The target is the crossover junction endodeoxyribonuclease RuvC from Caldanaerobacter subterraneus subsp. tengcongensis.

Target sequence: MRVLGIDPGIATLGYGVVEYKNNKFSPIVYGAITTDAGVDKAFRLYTLYKGLEDIIKLYRPEIVAIEELFYNKNSKTVITIGEVRGISILAAVNSGVKVYEYTPLQVKQAVVGYGRAEKQQVQQMVKVLLNLDEIPKPDDVADALAVAICHCHSNNMLERLGYGR

Starting nanobody, numbered sequentially like the target: QWQLVESGGGLVQAGGSLRLSCTASGFTFSDYLMGWYRQTAGNEREWVAFIHIDGRTAYADSVKGRFTISRDNAKNTVYLQMNSLKPEDTAVYYCAAINLALGGGWHWGQGTPVTVSS

Backbone model:
Amino acid sequence: MRVLGIDPGIATLGYGVVEYKNNKFSPIVYGAITTDAGVDKAFRLYTLYKGLEDIIKLYRPEIVAIEELFYNKNSKTVITIGEVRGISILAAVNSGVKVYEYTPLQVKQAVVGYGRAEKQQVQQMVKVLLNLDEIPKPDDVADALAVAICHCHSNNMLERLGYGR
Amino acid sequence: QWQLVESGGGLVQAGGSLRLSCTASGFTFSDYLMGWYRQTAGNEREWVAFIHIDGRTAYADSVKGRFTISRDNAKNTVYLQMNSLKPEDTAVYYCAAINLALGGGWHWGQGTPVTVSS
């Protein structure tokens, strides 16, 4: 099974494809799609959409995992993240790929083992759990891999395998 | 039935050493990433160290160079050698196991208290 994790951001969208095979997780591909702030937002969103569509076509993930939007107040940054999440979900749906969402707390719990982990601890555990030589950069890439790992370790996976619902 | 049982905790003076052990049963130990966490009163658990199924290790910055994690798959046991102990190392130490396979989750021991006096 292959899971595509996404860390949505307009300047930098992090992605990572993790495969489960033979009772082991392995990274297949990871990286970032970047856009310039000087480009019109509609074209930036288009670039991110097309980049995700290409990744899905090439690597054939069965599942897309995206972090849930969590915010304490309305801001332009939160709205823009919502727009990137929207086009990311659309790219998955148009490609016939099921989407799962996870809160920041769920990601931290799954990757580090507790919900108040610092971002650096999450990134270090991504390296450890995927057996990487170095922490992926930019940080958005490590965060995307964390979301993919979260899906693989979630109760949703146990329920899909028939261990309980 | 899953079980993780920690031992080796106790009282030690600053600068001293302790060796923690965690013995596992009810699962295929060699398929699990094993680790140690610690928790002080009123705080969340803090990651300390992990050892991968292939023997690769990782440490929190606060313990790097002082603590060594190891595993013995034949005895279903993971160890934490704690050297140059400091009062801030005082905590309940928990053994943790995580399955890298799909459907895996975190499994925890009941903890072993460690007190480092100044």

All structures and binding changes described here come from computational prediction, not from measurement.

Would the complex be more or less stable with H52R in the binder's CDR2 and W106Y in its CDR3? The starting nanobody cannot be placed reliably on RuvC, so His52 and Trp106 have no assignable contacts.

Result: Less stable, by prediction. The mutant's placement is also uncertain, leaving no structural explanation, and both substitutions are dropped.

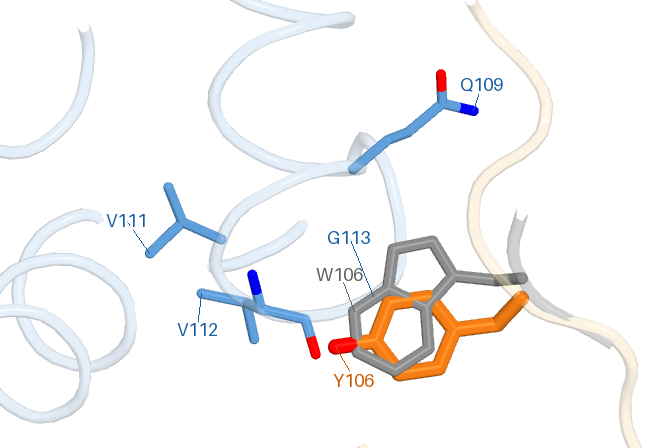
W106Y near target Gln109, Val111 and Val112, with the old binder laid onto the new pose (old side chain gray, new orange, target residues blue). Each close-up shows one of several predicted models, with close polar atoms joined by dashes; the text counts only contacts that most of the models share.

Should R56K go into an affinity-maturation round? It keeps the positive charge of CDR2's Arg56, whose partners are unknown in the starting design.

Result: No; it is predicted to undermine binding here. No dependable binding mode emerges to show why, and the starting design stays.

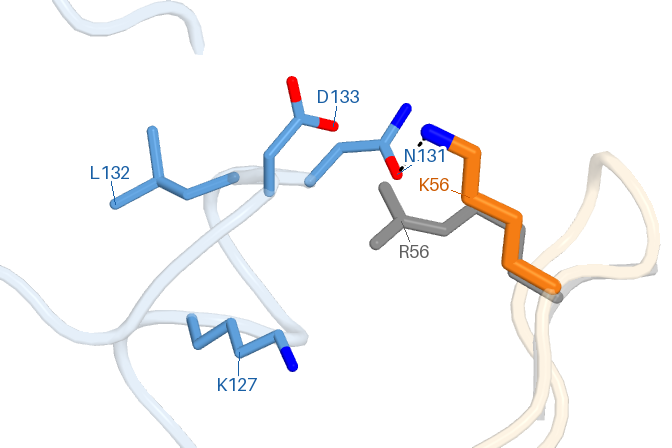
R56K beside target Lys127, Asn131, Leu132 and Asp133.

Good or bad for binding: R56G with W106F? The binder loses a CDR2 side chain and gets a smaller CDR3 ring, at positions with no established contacts.

Result: Bad, with weaker binding expected. This mutant also lacks a trustworthy pose, so the cause is unclear, and it is set aside.

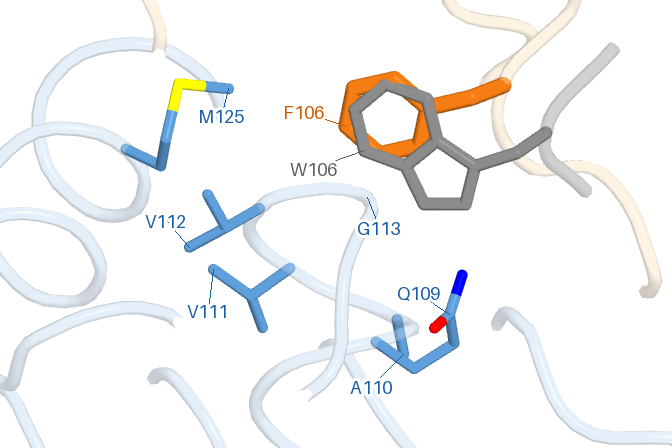
W106F near target Ala110, Val111, Val112, Gly113 and Met125.

Should A58H be avoided? It replaces the methyl group of CDR2's Ala58, which has no defined partner, with a polar ring.

Result: No, it greatly boosts predicted binding, and this mutant becomes the best design so far. The nanobody now adopts a well-defined pose, with His58 resting against target Val128 and Asn131 and hydrogen bonding to the latter. Histidine probably anchors CDR2 by offering both reach and a polar group that alanine lacks.

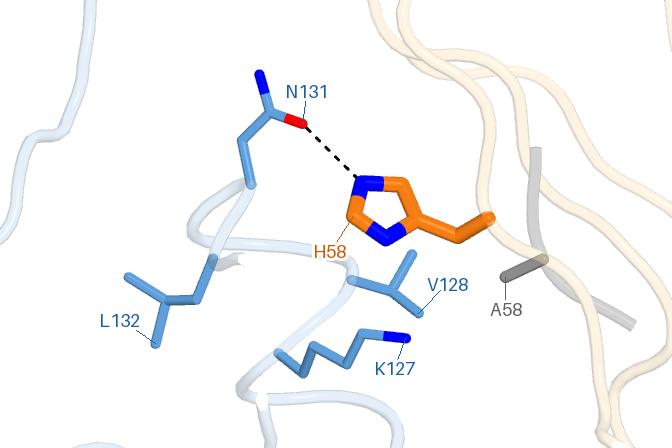
A58H with target Lys127, Val128, Asn131 and Leu132.

Assume I98E and W106D are added to the A58H design. Is binding predicted to drop? In CDR3, Ile98 leans on target His153, while Trp106 covers target Val111, Val112, Gly113 and Met125 and hydrogen bonds to the Ala110 backbone.

Result: Yes, it is predicted to drop steeply, and the pose becomes unreliable. Burying carboxylates on a largely nonpolar surface is probably costly, though neither substitution can be blamed alone.

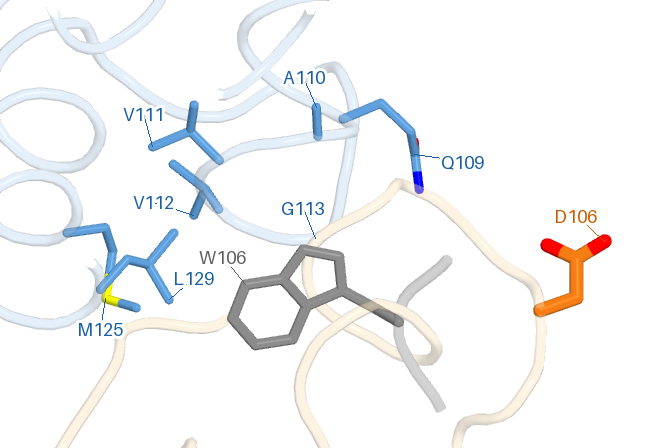
W106D laid onto the earlier design's pose, near target Ala110, Val111, Val112 and Met125.

Could F50I and G103S give the binder a tighter hold? Phe50 in CDR2 lies against target Met125 and Val128, and Gly103 in CDR3 just grazes target Cys152, His153 and Leu158.

Result: No, the modelled hold is looser. Ile50 keeps the same partners and Ser103 meets target Leu158, but the backbone of binder Arg45 loses its hydrogen bond to target Gln121. Either a poorer fit at position 50 or a less flexible CDR3 could be responsible.

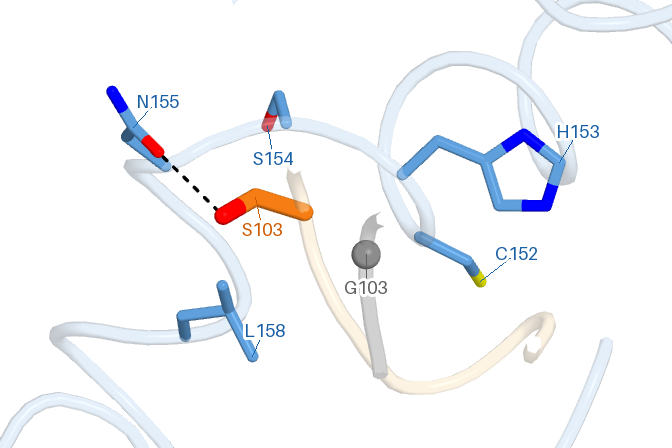
G103S near target Cys152, His153 and Leu158.

If I98L went into the binder, would the complex gain or lose stability? This moves a branch in the CDR3 side chain that rests on target His153.

Result: It is predicted to lose stability. Leu98 only brushes target Leu129 and His153. Binder Arg56 gains a hydrogen bond to target Asn131, but binder Asp54 loses its own, and target Leu129 loses its packing with binder Leu33 and its backbone hydrogen bond with binder His52. A change of shape alone seems enough to disturb neighboring loops.

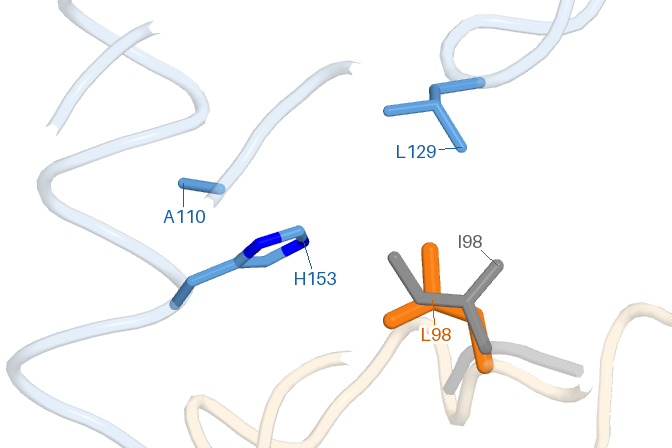
I98L with target Ala110, Leu129 and His153.

Do L33W and L100R belong in an affinity-maturation round? Leu33 in CDR1 touches target Leu129, and Leu100 in CDR3 nestles among target Phe25, Leu129 and His153.

Result: No; they severely undermine predicted binding, and the nanobody can no longer be placed with confidence. Tryptophan may crowd this patch, while arginine would bring a charge into mostly hydrophobic surroundings; their effects cannot be separated.

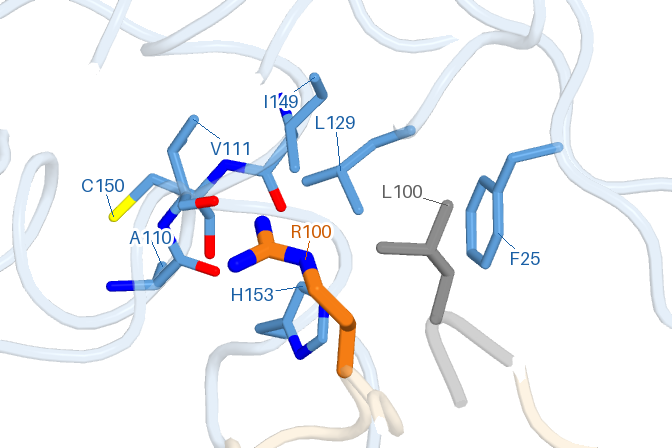
L100R laid onto the earlier design's pose, among target Phe25, Leu129, Ile149 and His153.

Is F50Y good or bad for binding? It adds a hydroxyl to the CDR2 ring that sits on target Met125 and Val128.

Result: Very bad, according to the prediction, with no convincing pose left. The hydroxyl is the only change, and it plausibly finds neither room nor a hydrogen-bond partner against these nonpolar side chains. The binder keeps Phe50.

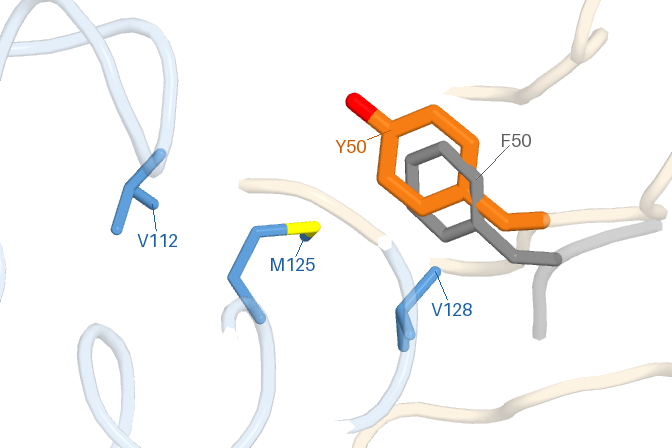
F50Y beside target Val112, Met125 and Val128.

Should a designer avoid L100S? It puts a small polar residue in place of the CDR3 leucine that contacts target Phe25, Leu129 and His153.

Result: Yes, computed binding drops. Ser100 touches target Tyr20 and His153 and hydrogen bonds to Tyr20, but no longer packs against Phe25 or Leu129. Binder Leu33, His52 and Asp54 also lose interactions with target Leu129 and Asn131. The new hydrogen bond apparently cannot repay the lost hydrophobic contact.

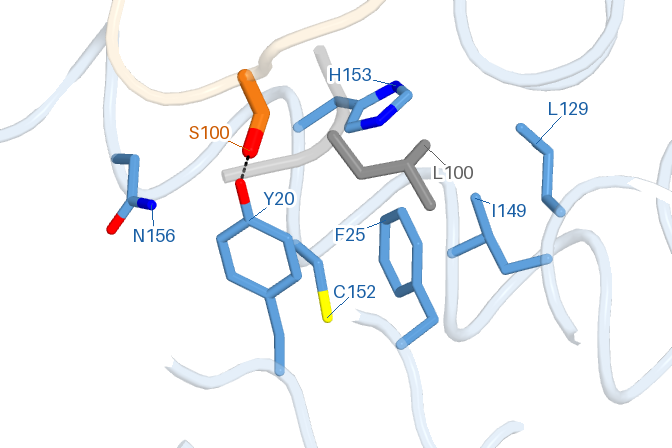
L100S with target Tyr20, Phe25, Leu129 and His153.

Suppose H58F and W106Y are introduced. Is binding expected to fall? Binder His58 touches target Val128 and hydrogen bonds to Asn131, while binder Trp106 spans the target's Ala110 to Gly113 stretch and Met125.

Result: Yes, a large fall is expected. Phe58 meets target Lys127, Val128 and Asn131 without hydrogen bonding. Tyr106 bonds to the target backbone at Val111 and Val112 but gives up Ala110 and Met125. Elsewhere in the binder, Arg56 gains hydrogen bonds to target Asn131 and Leu132, while His52 loses its bond to target Leu129 and Ile98 its packing with target His153. Aromatic character alone seems insufficient at one or both positions.

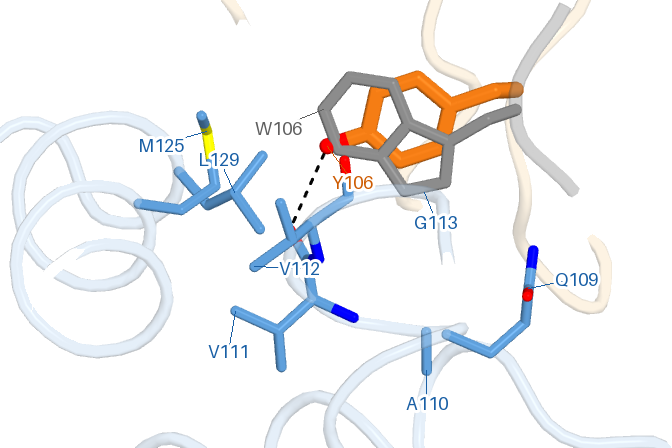
W106Y among target Ala110, Val111, Val112, Gly113 and Met125.

Could H52S and H58A tighten the binder's grip? Both CDR2 histidines lie against target Asn131; His52 hydrogen bonds to the target's Leu129 backbone, and His58 to Asn131 itself.

Result: No, the predicted grip is far looser and the pose uncertain. Restoring Ala58 undoes the earlier gain and might explain the loss by itself, so little can be concluded about Ser52.

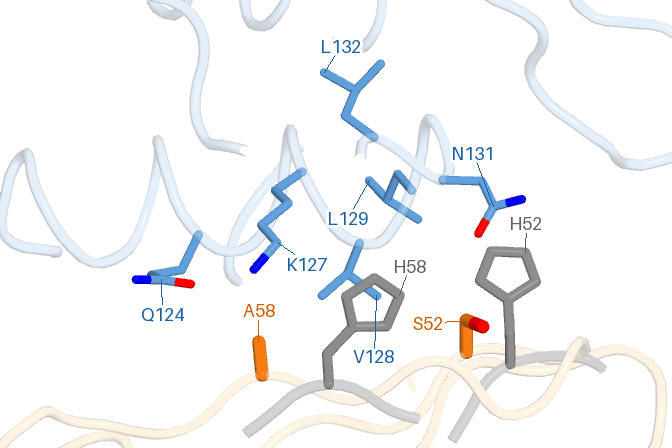
H58A and H52S near target Lys127, Val128, Leu129 and Asn131.

Would H52F alone make the complex more or less stable? It puts a nonpolar ring where binder His52 touches target Asn131 and bonds to the Leu129 backbone.

Result: Much less stable in the model, with no reliable placement. Phenylalanine's side chain cannot make that hydrogen bond, which suggests that histidine's polarity, and perhaps its smaller size, matters here.

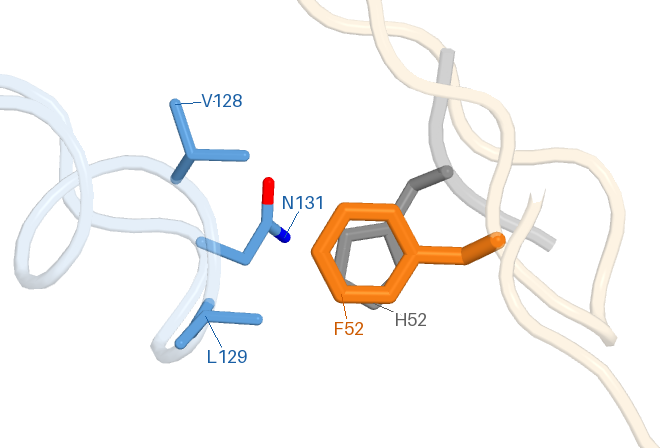
H52F beside target Val128, Leu129 and Asn131.

Are R56Y and G104H worth taking into affinity maturation? Binder Arg56 forms a salt bridge with target Asp133 and lies along Asn131, bonding to its backbone. In CDR3, the Gly104 backbone hydrogen bonds to target His153.

Result: No; predicted binding suffers badly. Tyr56 retains only the packing against target Asn131, and His104 merely skims target His153. Binder Leu33, His52 and Asp54 lose interactions with target Leu129 and Asn131 too. Removing the charge and crowding the loop may both contribute.

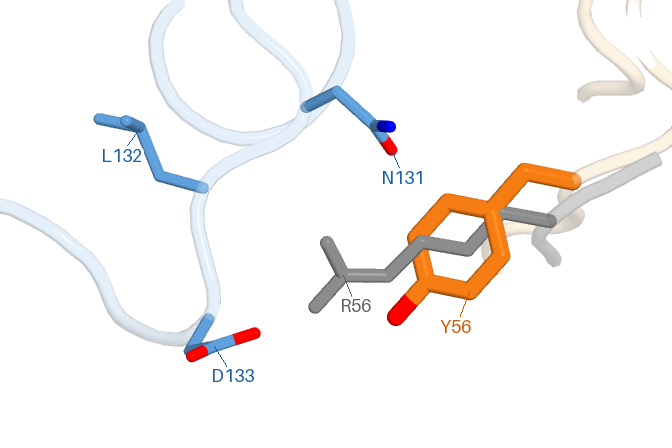
R56Y with target Asn131, Leu132 and Asp133.

Good or bad for binding: G103S with W106Y? Within CDR3, Gly103 lightly contacts target Cys152, His153 and Leu158, and Trp106 reaches from the target's Ala110 backbone to Met125.

Result: Bad, by a wide predicted margin, and no dependable pose remains. Tyrosine may cover the tryptophan's site poorly, and serine may restrict the loop, but neither has been tested alone.

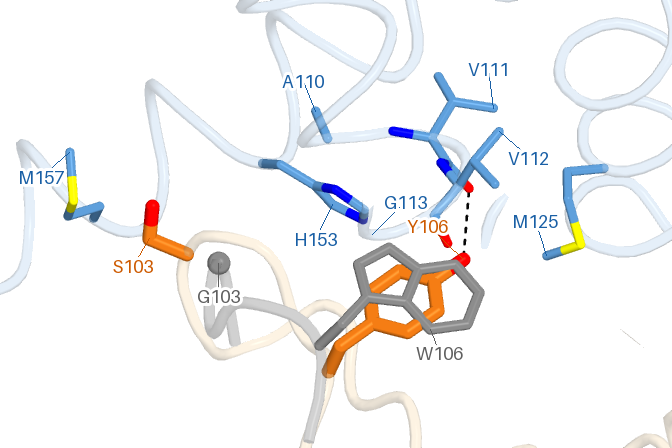
W106Y and G103S near target Ala110, Val112, Met125 and His153.

Should G103F with W106T be avoided? The pair adds bulk where binder Gly103 skirts target His153 and removes the broad binder ring lying over target Val111 to Gly113 and Met125.

Result: Yes, modelled binding drops sharply, and the nanobody's position becomes unclear. Threonine probably leaves the tryptophan's site underfilled, while phenylalanine may not fit in place of glycine. The best design so far still carries only A58H.

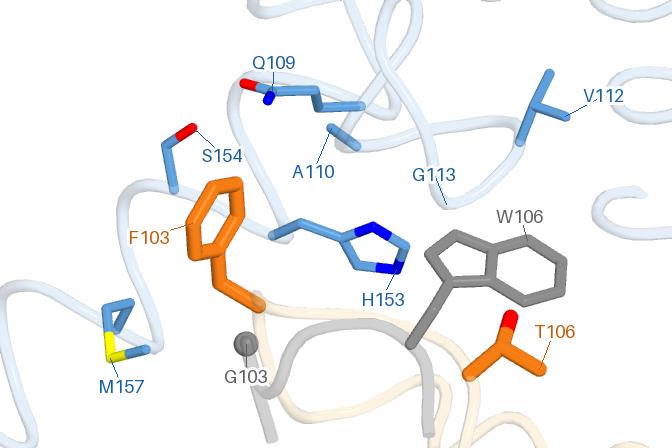
W106T and G103F near target Ala110, Val112, His153 and Met157.

Assume R56K and I98V are introduced together. Is binding predicted to drop? Both shorten a binder side chain: Arg56 engages target Asn131 and Asp133, and Ile98 rests on target His153.

Result: No, it is predicted to rise, and both substitutions join A58H in the best design so far. Lys56 loses the backbone hydrogen bond to target Asn131 but keeps the packing there and the Asp133 salt bridge. Val98 only grazes target Leu129 and His153. Binder His58 now also touches and hydrogen bonds to target Lys127, and framework Trp47 gains packing with target Gln121. The binder may be settling into a better fit, though neither substitution earns sole credit. R56K alone fares worse in the starting design, so context appears to matter.

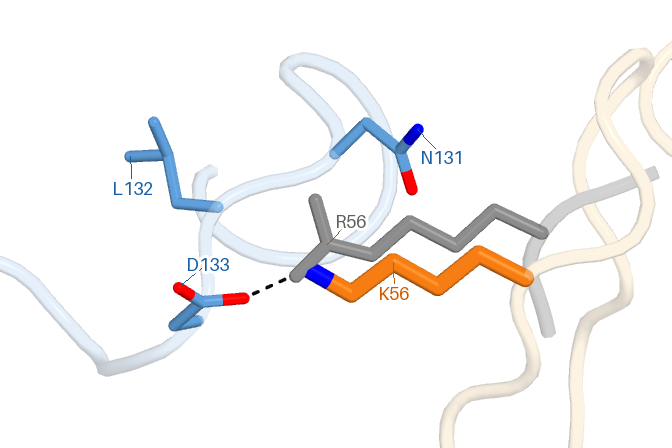
R56K beside target Asn131, Leu132 and Asp133.

Could H58N and L102P give this updated binder a tighter hold? Its His58 engages target Lys127, Val128 and Asn131, while Leu102 in CDR3 sits among target Tyr20, Phe25, Cys152, Met157 and Leu158.

Result: No, a looser hold is predicted. Asn58 keeps only target Val128, and Pro102 trades target Cys152 and Leu158 for Leu161. The binder gains contacts with target Leu132 and His153, but its Arg45 and Trp47 lose backbone hydrogen bonds to target Gln121, and its His52 loses the bond to target Leu129. Asparagine may be too short to replace histidine, and proline may reshape the loop.

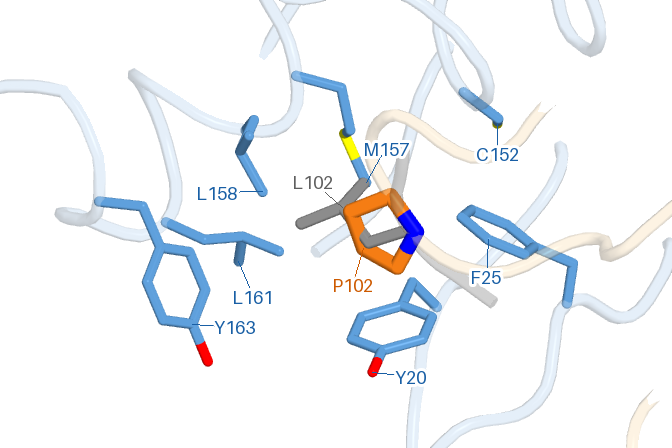
L102P among target Tyr20, Phe25, Cys152, Met157, Leu158 and Leu161.

The best design overall carries R56K, A58H and I98V, and is predicted to bind far better than the starting nanobody.

Final sequence: QWQLVESGGGLVQAGGSLRLSCTASGFTFSDYLMGWYRQTAGNEREWVAFIHIDGKTHYADSVKGRFTISRDNAKNTVYLQMNSLKPEDTAVYYCAAVNLALGGGWHWGQGTPVTVSS

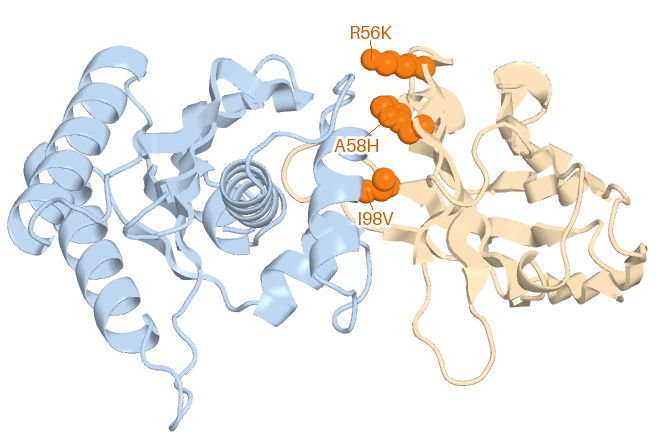
The whole final complex, with the target pale blue, the binder pale orange and the side chains that differ from the start as orange spheres.

The predictions favor a binder that meets the target's Lys127 to Asp133 stretch with well-placed polar groups. The clearest gain comes from histidine at binder position 58, which both packs and hydrogen bonds. Alongside it, binder His52 bonds to the target's Leu129 backbone, binder Asp54 to target Asn131, and a positive side chain at position 56 pairs with target Asp133.

Nearby, they favor closely fitting hydrophobic side chains: binder Phe50 on target Met125 and Val128, Trp106 along target Ala110 to Gly113, and leucines at 33, 100 and 102 across the surface around target Leu129 and Phe25. Valine suits position 98 when paired with Lys56. The framework's Tyr37, Glu44, Arg45, Trp47 and Trp108 also contact the target, although no mutant tests them.

The predictions argue against tyrosine at binder position 50, phenylalanine at 52, leucine at 98 and serine at 100. Less directly, because the evidence comes from paired substitutions, they discourage adding charges at 98, 100 or 106, shrinking Trp106, and replacing the glycines at 103 and 104.